Target, gamma-glutamylcyclotransferase from the TACK group: MSRREHAVLEGFRLEFNKISSQNPREGYANIVRDPESVVEGILYEIEESDLRKLDKFKGYPSHYRRTRVYVKLDNGERVEAITYIAQPEKVKSGLRPSKEYLSHLLRGSDLLSKEYCEKLKRIPTL

Starting antibody Fv, numbered sequentially along each chain: VH: EVQLQQSGAELVRAGSSVKMSCKASGYTFTDDYMNWVKQRPGQGLEWIGYINADKGVTKYNEKFKGKTTLTVDKSSSTAYMQLRSLTSEDSAVYFCARANSLTADNYMDYWGQGTTLTVSS VL: DIQMTQTTSSLSASLGDRVTISCRASQDILDQLNWYQQKPDGTVKLLIYYADILQSGVPSRFSGSGSGTDYSLTISNLEQEDIATYFCQQSLQFPYTFGGGTKLEIK

Co-folded model of the target and the binder:
């Protein structure tokens, strides 16, 4: 990975509404359209072989699919990126992440704003 | 069985206002956004704006700002569009159309039958 | 605003034909393109979203393709019920905008 930058995805909201095959109350991370919200994340530059590994981890194409988006960098530049969104048949409302899963996400939050990190810490868990 | 039932055709004088309705059923009204779309005869479709059915927050196409007001009544699962200062340019069919908020994709998956507005001089 | 152009305003074809309807965006819309069908009675339904994903309940003879600025809707094995006007629409940014429509008639 040769690039690791803070980025903002406008018009989306982070949800935990992707189903788990193991626990019917557990939800994994997903994004949904919400014109009034943003998602903070980290933009990576990766090799094609790394993309195939991410695809396997995400269960592409059965659980997630790729989508193209613009993200906004701290300098105001808009950059095209690929992200994963849950397949419609894998989405359910009323789910919560496990404490362990959320803690893994927070370990990757070092470049995110303090305000956004505090918001993530307040997400209800199982 | 998502359904959007729009109010009936309107014949209205120029200079007046009209308020039309879109009653939703078969889903949780407050989970989604309601869009409104205008279609004049021989013209394409124009997106007017949306309203967040839960929060009442609106977004308008700049072309329709000042012409239109979108509102909701959560207790009756009904969205409303008011058009003011009517002219012959406002004669059109107006659609309401739902945008599902459970996905990152942005499309209007269910449409009302349309309300025909005729503005007379 | 993103301009959406359907240069063919009307098409005439025979039952069983394969037809293609084109749509061009004034800028890259990142495959965020939808196709709608408006029947002669005025009813509108979603056919395809995100350029090539078929909406549930839509016959498999409908398909979408394209990327960047150029997109197409293809109807294979044309049937009588496919008489309609077809609109593309970008959903990348506000205001959402539609193509001018392509009216499909059967000879």
């Amino acid at each position: 990975m040769s690039r690791r930058e803070h980025a903002v995805l406008e018009g989306f909201r982070l949800e935990f509404n992707k189903i788990s095959s193991q626990n019917p109350r557990e939800g994994y991370a997903n994004i949904v359209r919400d014109p009034e919200s943003v998602v903070e994340g980290i933009l990576y530059e990766i090799e094609e072989s790394d993309l195939r590994k991410l695809d396997k981890f995400k269960g592409y194409p059965s659980h997630y699919r790729r989508t193209r988006v613009y993200v906004k960098l701290d300098n105001g530049e808009r950059v095209e990126a690929i992200t994963y969104i849950a397949q419609p048949e894998k989405v359910k409302s009323g789910l919560r992440p496990s404490k362990e899963y959320l803690s893994h996400l927070l370990r990757g939050s070092d470049l995110l704003s303090k305000e956004y990190c505090e918001k993530l810490k307040r997400i209800p868990t199982l | 069985e998502v359904q959007l039932q729009q109010s009936g055709a309107e014949l209205v004088r120029a200079g007046s206002s009209v308020k039309m309705s879109c009653k939703a059923s078969g889903y949780t009204f407050t989970d989604d956004y309601m869009n409104w779309v205008k279609q004049r005869p021989g013209q394409g479709l124009e997106w007017i704006g949306y309203i967040n059915a839960d929060k009442g927050v609106t977004k308008y196409n700049e072309k329709f700002k000042g012409k239109t007001t979108l509102t909701v009544d959560k207790s009756s699962s009904t969205a409303y569009m008011q058009l003011r200062s009517l002219t012959s340019e406002d004669s059109a069919v107006y659609f309401c159309a739902r945008a599902n908020s459970l996905t990152a994709d942005n499309y209007m998956d269910y449409w009302g039958q349309g309300t025909t507005l005729t503005v007379s001089s | 605003d993103i301009q959406m152009t359907q240069t063919t305003s009307s098409l005439s074809a025979s039952l069983g034909d394969r037809v293609t309807i084109s749509c061009r965006a004034s800028q890259d819309i990142l495959d965020q393109l939808n196709w709608y069908q408006q029947k002669p009675d005025g009813t509108v339904k979603l056919l395809i979203y995100y350029a090539d994903i078929l909406q549930s309940g839509v016959p498999s003879r409908f398909s979408g393709s394209g990327s960047g600025t150029d997109y197409s809707l293809t109807i294979s094995n044309l049937e009588q019920e496919d008489i309609a006007t077809y609109f593309c629409q970008q959903s990348l940014q506000f205001p959402y905008t539609f193509g001018g429509g392509t009216k499909l008639e059967i000879k």

None of these antibodies has been made or assayed, and all structures and effects on binding are computed predictions.

## Round 1: H:N106W

H:N106 in CDR-H3 rests against target residue R33 (H: and L: mark the antibody's heavy and light chains, and target residues have no prefix). Replacing it with tryptophan is predicted to stabilize the complex, and this design becomes the baseline.

H:W106 stays against R33 and also reaches P35. Around it, H:Y50 gains a hydrogen bond to E36, while L:Y96 and the backbone of L:S91 bond to R33. The broad indole ring probably suits the flat faces of arginine and proline, and may hold R33 where the light chain can engage it.

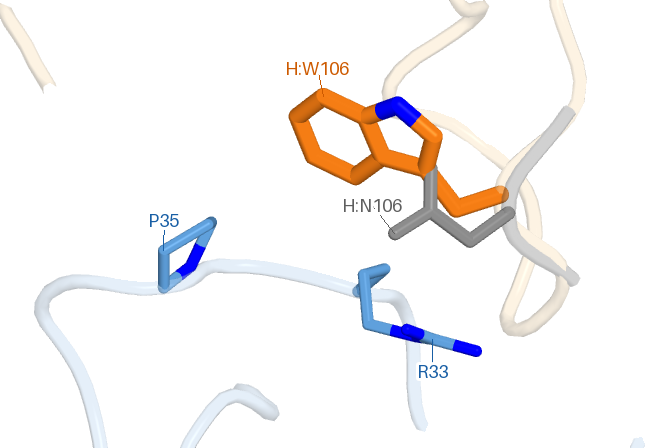
H:N106W beside R33 and P35, with the old side chain gray, the new one orange and target residues blue. Only one of the repeated predictions is pictured each time, with dashes for its possible hydrogen bonds; the discussion ignores those that don't recur across predictions.

## Round 2: H:V57R

In CDR-H2, H:V57 lies against E36 on a target loop. With arginine here, predicted affinity decreases, so the valine stays.

H:R57 does form a salt bridge with E36, and H:N52 gains a hydrogen bond to the same glutamate, but H:Y50 loses its own. The new ion pair may not repay the cost of stripping water from the charges and immobilizing a long side chain.

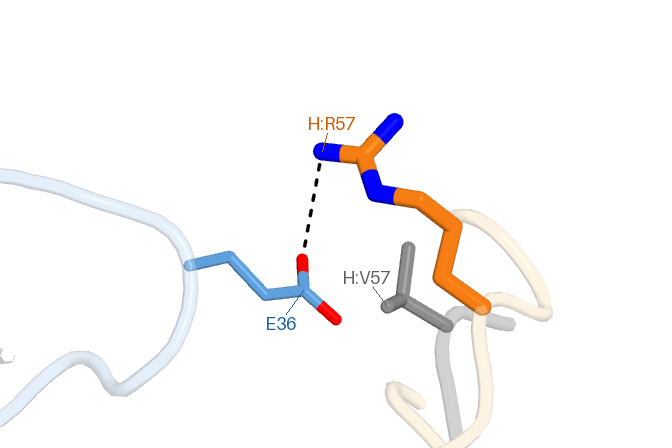
H:V57R next to E36.

## Round 3: H:T103S and L:L92T

H:T103 in CDR-H3 bonds to R33 backbone to backbone, and L:L92 in CDR-L3 leans on Y70. Shortening both to serine and threonine leaves predicted binding about the same, and neither change is kept.

H:S103 preserves the backbone bond, which needs no threonine methyl group. L:T92 has no lasting contact with the target, suggesting that the leucine's contact with Y70 contributes little.

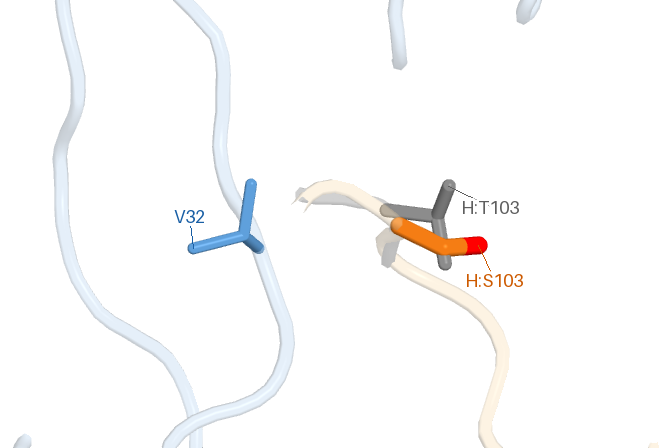
H:T103S near V32.

## Round 4: H:N100S and L:Q93E

Neither H:N100 in CDR-H3 nor L:Q93 in CDR-L3 touches the target consistently. Predicted binding is stronger with serine and glutamate in their places, and both enter the baseline.

The new residues make no stable contact either, so the contacts do not explain the gain. Loop conformation or overall charge could be involved, and neither change can be credited alone.

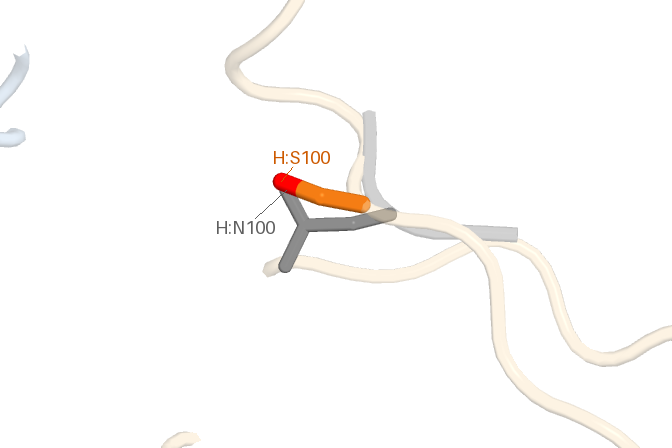
H:N100S, with no target residue close enough to be drawn.

## Round 5: H:V57I and H:Y107W

Two side chains grow: H:V57, which contacts E36, and H:Y107 in CDR-H3, which only grazes P88. Together, isoleucine and tryptophan are predicted to destabilize the complex severely, and the baseline stands.

The antibody no longer has a reliable modelled position on the target, so there are no new contacts to interpret. Added bulk may disturb either loop, but this round cannot say which.

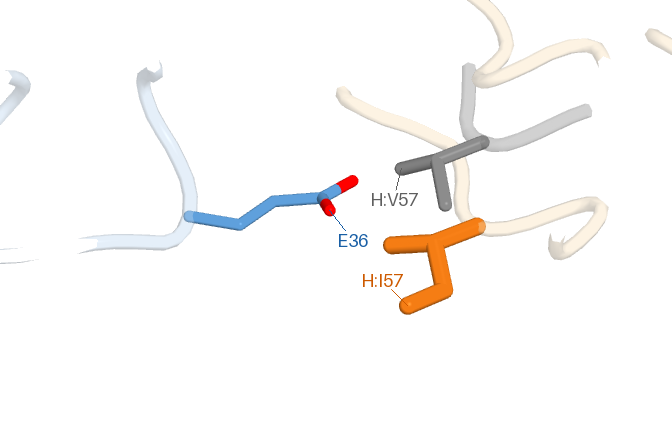
H:V57I beside E36.

## Round 6: H:Y33F and H:D105N

H:Y33 in CDR-H1 hydrogen-bonds to the R33 backbone and sits against P35, while H:D105 in CDR-H3 forms a salt bridge with R65. Removing the hydroxyl from one and the charge from the other gives weaker predicted binding. Both are discarded.

H:F33 retains P35 but cannot make the hydrogen bond, and H:N105 only brushes R33. H:A104 also loses its contact with F12 and its backbone bond to R33. New bonds from H:N52 to E36 and from the H:S101 backbone to R13 apparently fail to compensate. Either missing polar group could be responsible.

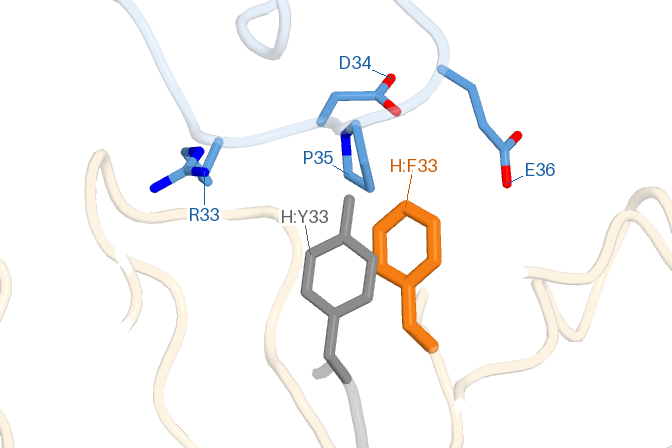
H:Y33F with R33, D34, P35 and E36.

## Round 7: H:D31V

H:D31 in CDR-H1 makes only glancing contact with S93. Valine produces no appreciable shift in predicted affinity and is not carried forward.

H:V31 has no regular partner on the target. This position probably lies at the rim of the interface, where the charge matters little and a hydrophobic group finds nothing to cover.

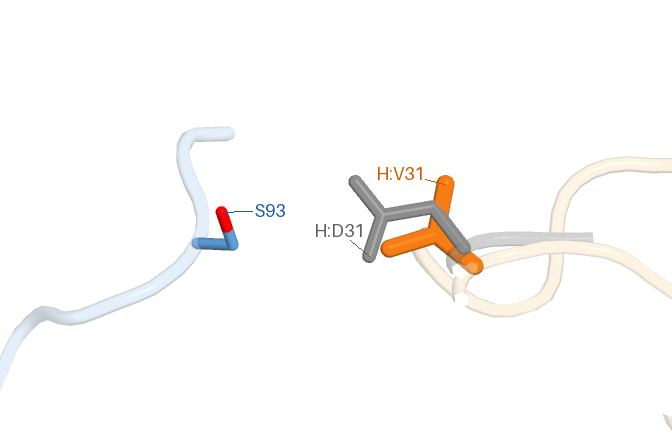
H:D31V near S93.

## Round 8: H:D105F and L:L30E

H:D105 pairs with R65, and L:L30 in CDR-L1 nestles against R68, V69, Y70 and E80. When they become phenylalanine and glutamate, predicted affinity decreases, leaving the baseline as it was.

The antibody shifts on the target. H:F105 lies against T67 and I85, while L:E30 keeps Y70 and forms a salt bridge with R78. Other contacts appear, including a salt bridge from H:K59 to E36, but H:Y33 and H:Y50 both leave P35, and H:Y33 loses the R33 backbone. The original acid and leucine may help anchor the better arrangement, though their roles cannot be separated here.

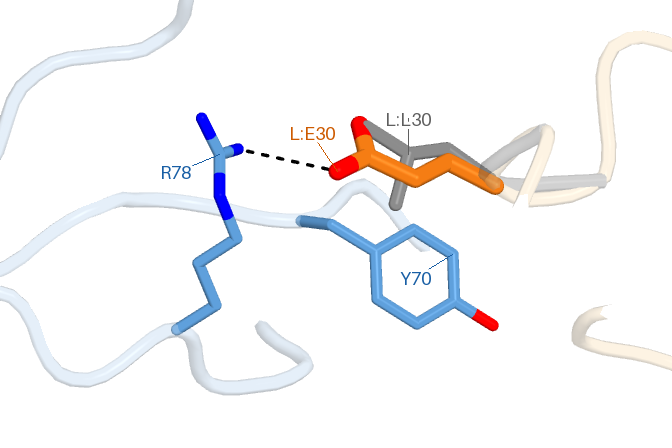
L:L30E with Y70 and R78, the old binder superimposed on the new pose.

## Round 9: H:Y107I

H:Y107, whose contact with P88 is marginal, now changes alone to isoleucine. Predicted binding is much weaker, and the tyrosine remains.

H:I107 makes no persistent target contact. H:Y33 switches its hydrogen bond from the R33 backbone to D34, and H:A104 loses I31. These indirect effects suggest that the tyrosine supports the shape of CDR-H3. A specific need for tyrosine would also fit round 5, where tryptophan occupied this position.

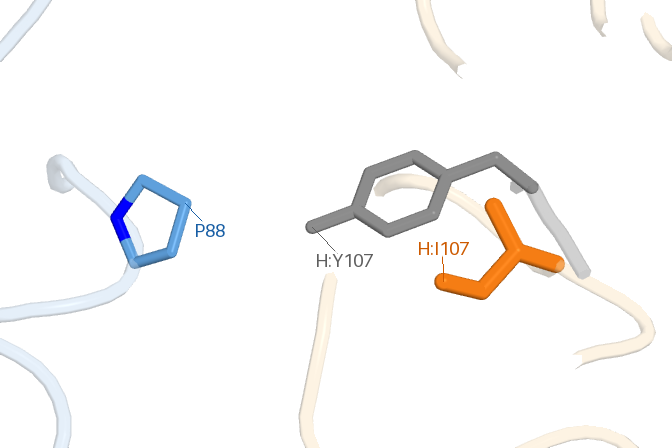
H:Y107I near P88.

## Round 10: H:Y33G and H:Y50F

Both H:Y33 and the CDR-H2 residue H:Y50 press against P35, and the former also bonds to the R33 backbone. The change to glycine and phenylalanine is predicted to destabilize the complex and is not adopted.

H:F50 still covers P35, whereas H:G33 loses touch with the target. In the light chain, hydrogen bonds from L:Y50 to T67 and from L:S67 to R68 disappear. Losing H:Y33 is a plausible cause, consistent with round 6, but neither round isolates it.

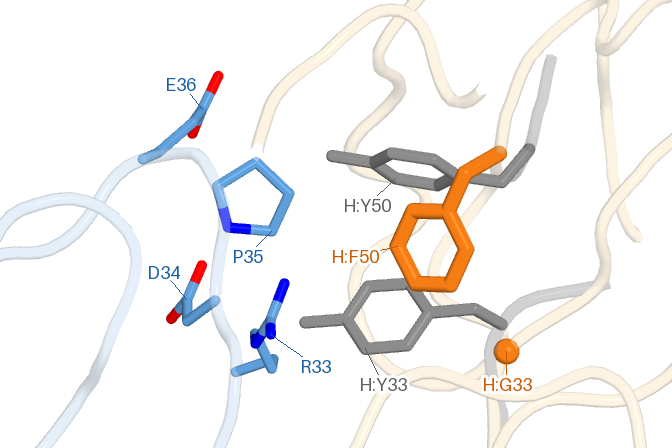
H:Y33G and H:Y50F with R33, D34, P35 and E36.

## Round 11: L:S91L and L:Y96K

These CDR-L3 residues both hydrogen-bond to R33, L:S91 through its backbone. Predicted affinity decreases sharply with leucine and lysine, so the baseline holds.

No dependable bound arrangement emerges. Lysine could repel the arginine, and leucine could crowd the space it occupies. Either would disrupt a site where the heavy and light chains meet the target together.

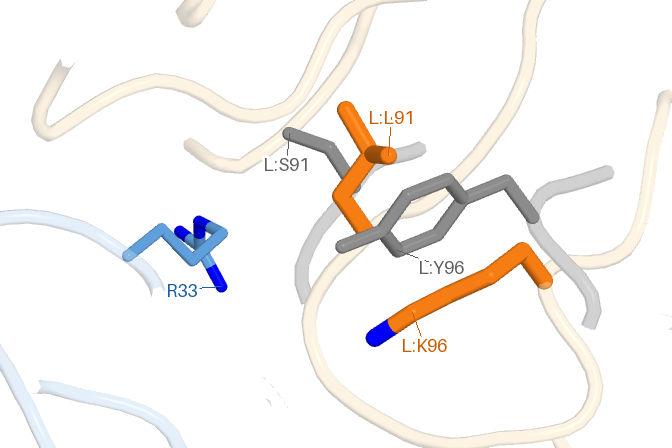
L:S91L and L:Y96K around R33.

## Round 12: L:D31Q and L:L92Y

L:D31 in CDR-L1 forms a salt bridge with R68, and L:L92 contacts Y70. With glutamine and tyrosine substituted, predicted binding is essentially unchanged, and the pair is set aside.

L:Q31 hydrogen-bonds to R68, while L:Y92 only skims Y70. R68 also loses its salt bridge with L:D28 and its bond to framework residue L:S67, and L:L30 slips off E80. The lack of a penalty suggests that R68 does not require a charged partner.

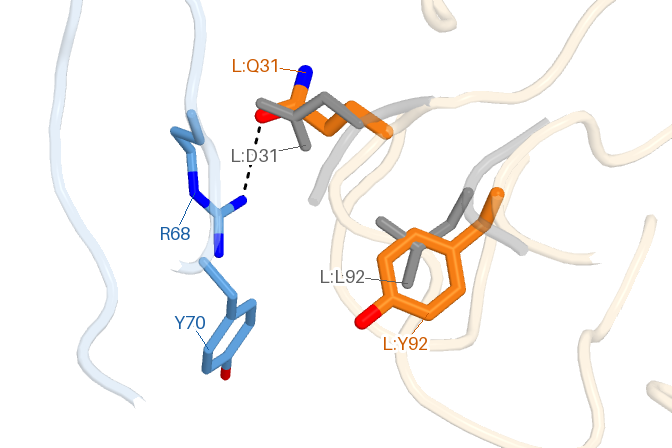
L:D31Q and L:L92Y with R68 and Y70.

## Round 13: H:D31H and L:D28H

H:D31 lightly touches S93. L:D28 in CDR-L1 forms a salt bridge with R68 but also sits near the like charge of E80. Histidine at both positions increases predicted affinity, making this the new baseline.

H:H31 still only grazes S93. L:H28 brushes Y70 and gives up the salt bridge, and the L:S67 bond to R68 goes too. Relief of repulsion from E80 may outweigh those losses. The neutral result at H:31 in round 7 points toward the light-chain change, but does not exclude a contribution from H:H31.

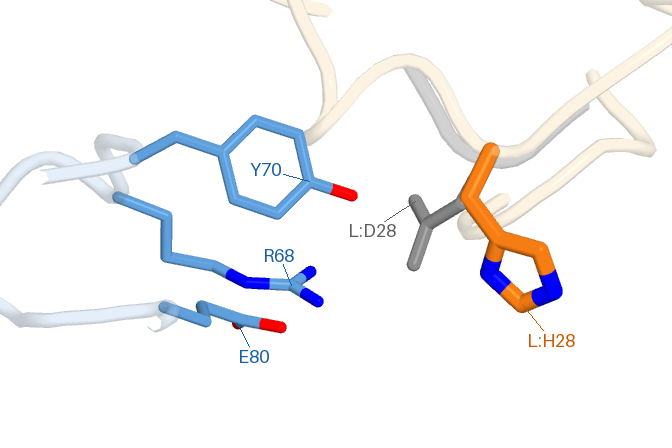
L:D28H with R68, Y70 and E80.

## Round 14: L:L30I and L:E93Q

L:L30, set against R68, V69, Y70 and E80, becomes isoleucine, and L:E93, which has no sustained target contact, reverts to glutamine. Predicted affinity stays roughly level, and the baseline is retained.

L:I30 covers the same patch and L:Q93 remains unengaged, although L:Y50 loses its hydrogen bond to T67. The patch seems to accept either branched hydrocarbon. The reversion hints that H:N100S mattered more in round 4, but the accompanying change leaves that uncertain.

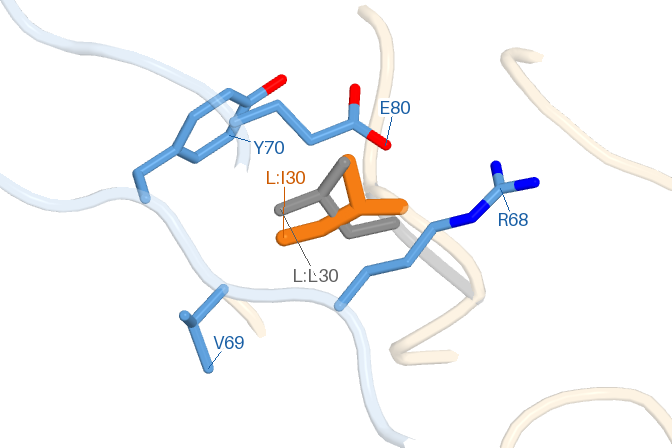
L:L30I against R68, V69, Y70 and E80.

## The resulting design

The best design is the round 13 baseline, carrying H:D31H, H:N100S, H:N106W, L:D28H and L:Q93E. Its predicted binding is far stronger than that of the starting antibody, and its interface is modelled with confidence.

Final sequence: VH: EVQLQQSGAELVRAGSSVKMSCKASGYTFTHDYMNWVKQRPGQGLEWIGYINADKGVTKYNEKFKGKTTLTVDKSSSTAYMQLRSLTSEDSAVYFCARASSLTADWYMDYWGQGTTLTVSS VL: DIQMTQTTSSLSASLGDRVTISCRASQHILDQLNWYQQKPDGTVKLLIYYADILQSGVPSRFSGSGSGTDYSLTISNLEQEDIATYFCQQSLEFPYTFGGGTKLEIK

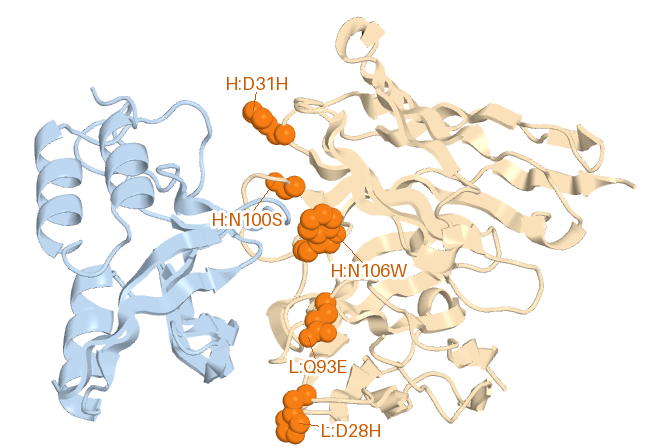
The whole final complex, with the target pale blue, the binder pale orange and side chains that differ from the start as orange spheres.

## What the predictions favor

The predictions favor a binder that encloses R33 and P35. Tryptophan at H:106 contacts both and is the only improvement traced to a single change. H:Y33, H:Y50 and L:F94 add aromatic rings around P35, while H:Y33, L:Q32, L:Y96 and the backbones of H:T103, H:A104 and L:S91 hydrogen-bond to R33. Tyrosine at H:107 is worth preserving despite its minimal contact.

Along the neighboring strands, the favored design places small H:A104 against F12, I31 and I85, an acid at H:105 opposite R65, and L:Y50 over R65 and T67. The patch around V69 and Y70 suits leucine or isoleucine at L:30. R68 appears content with an acid or an amide at L:31, and H:31, L:92 and the H:103 side chain tolerate some variation.

The predictions argue against arginine at H:57 and, less certainly because these were changed in pairs, against an acid near E80 at L:28 or L:30, bulk or positive charge at L:91 and L:96, and loss of H:Y33 or H:D105. A new salt bridge does not ensure stronger predicted binding, especially when it displaces contacts on the R33–E36 segment.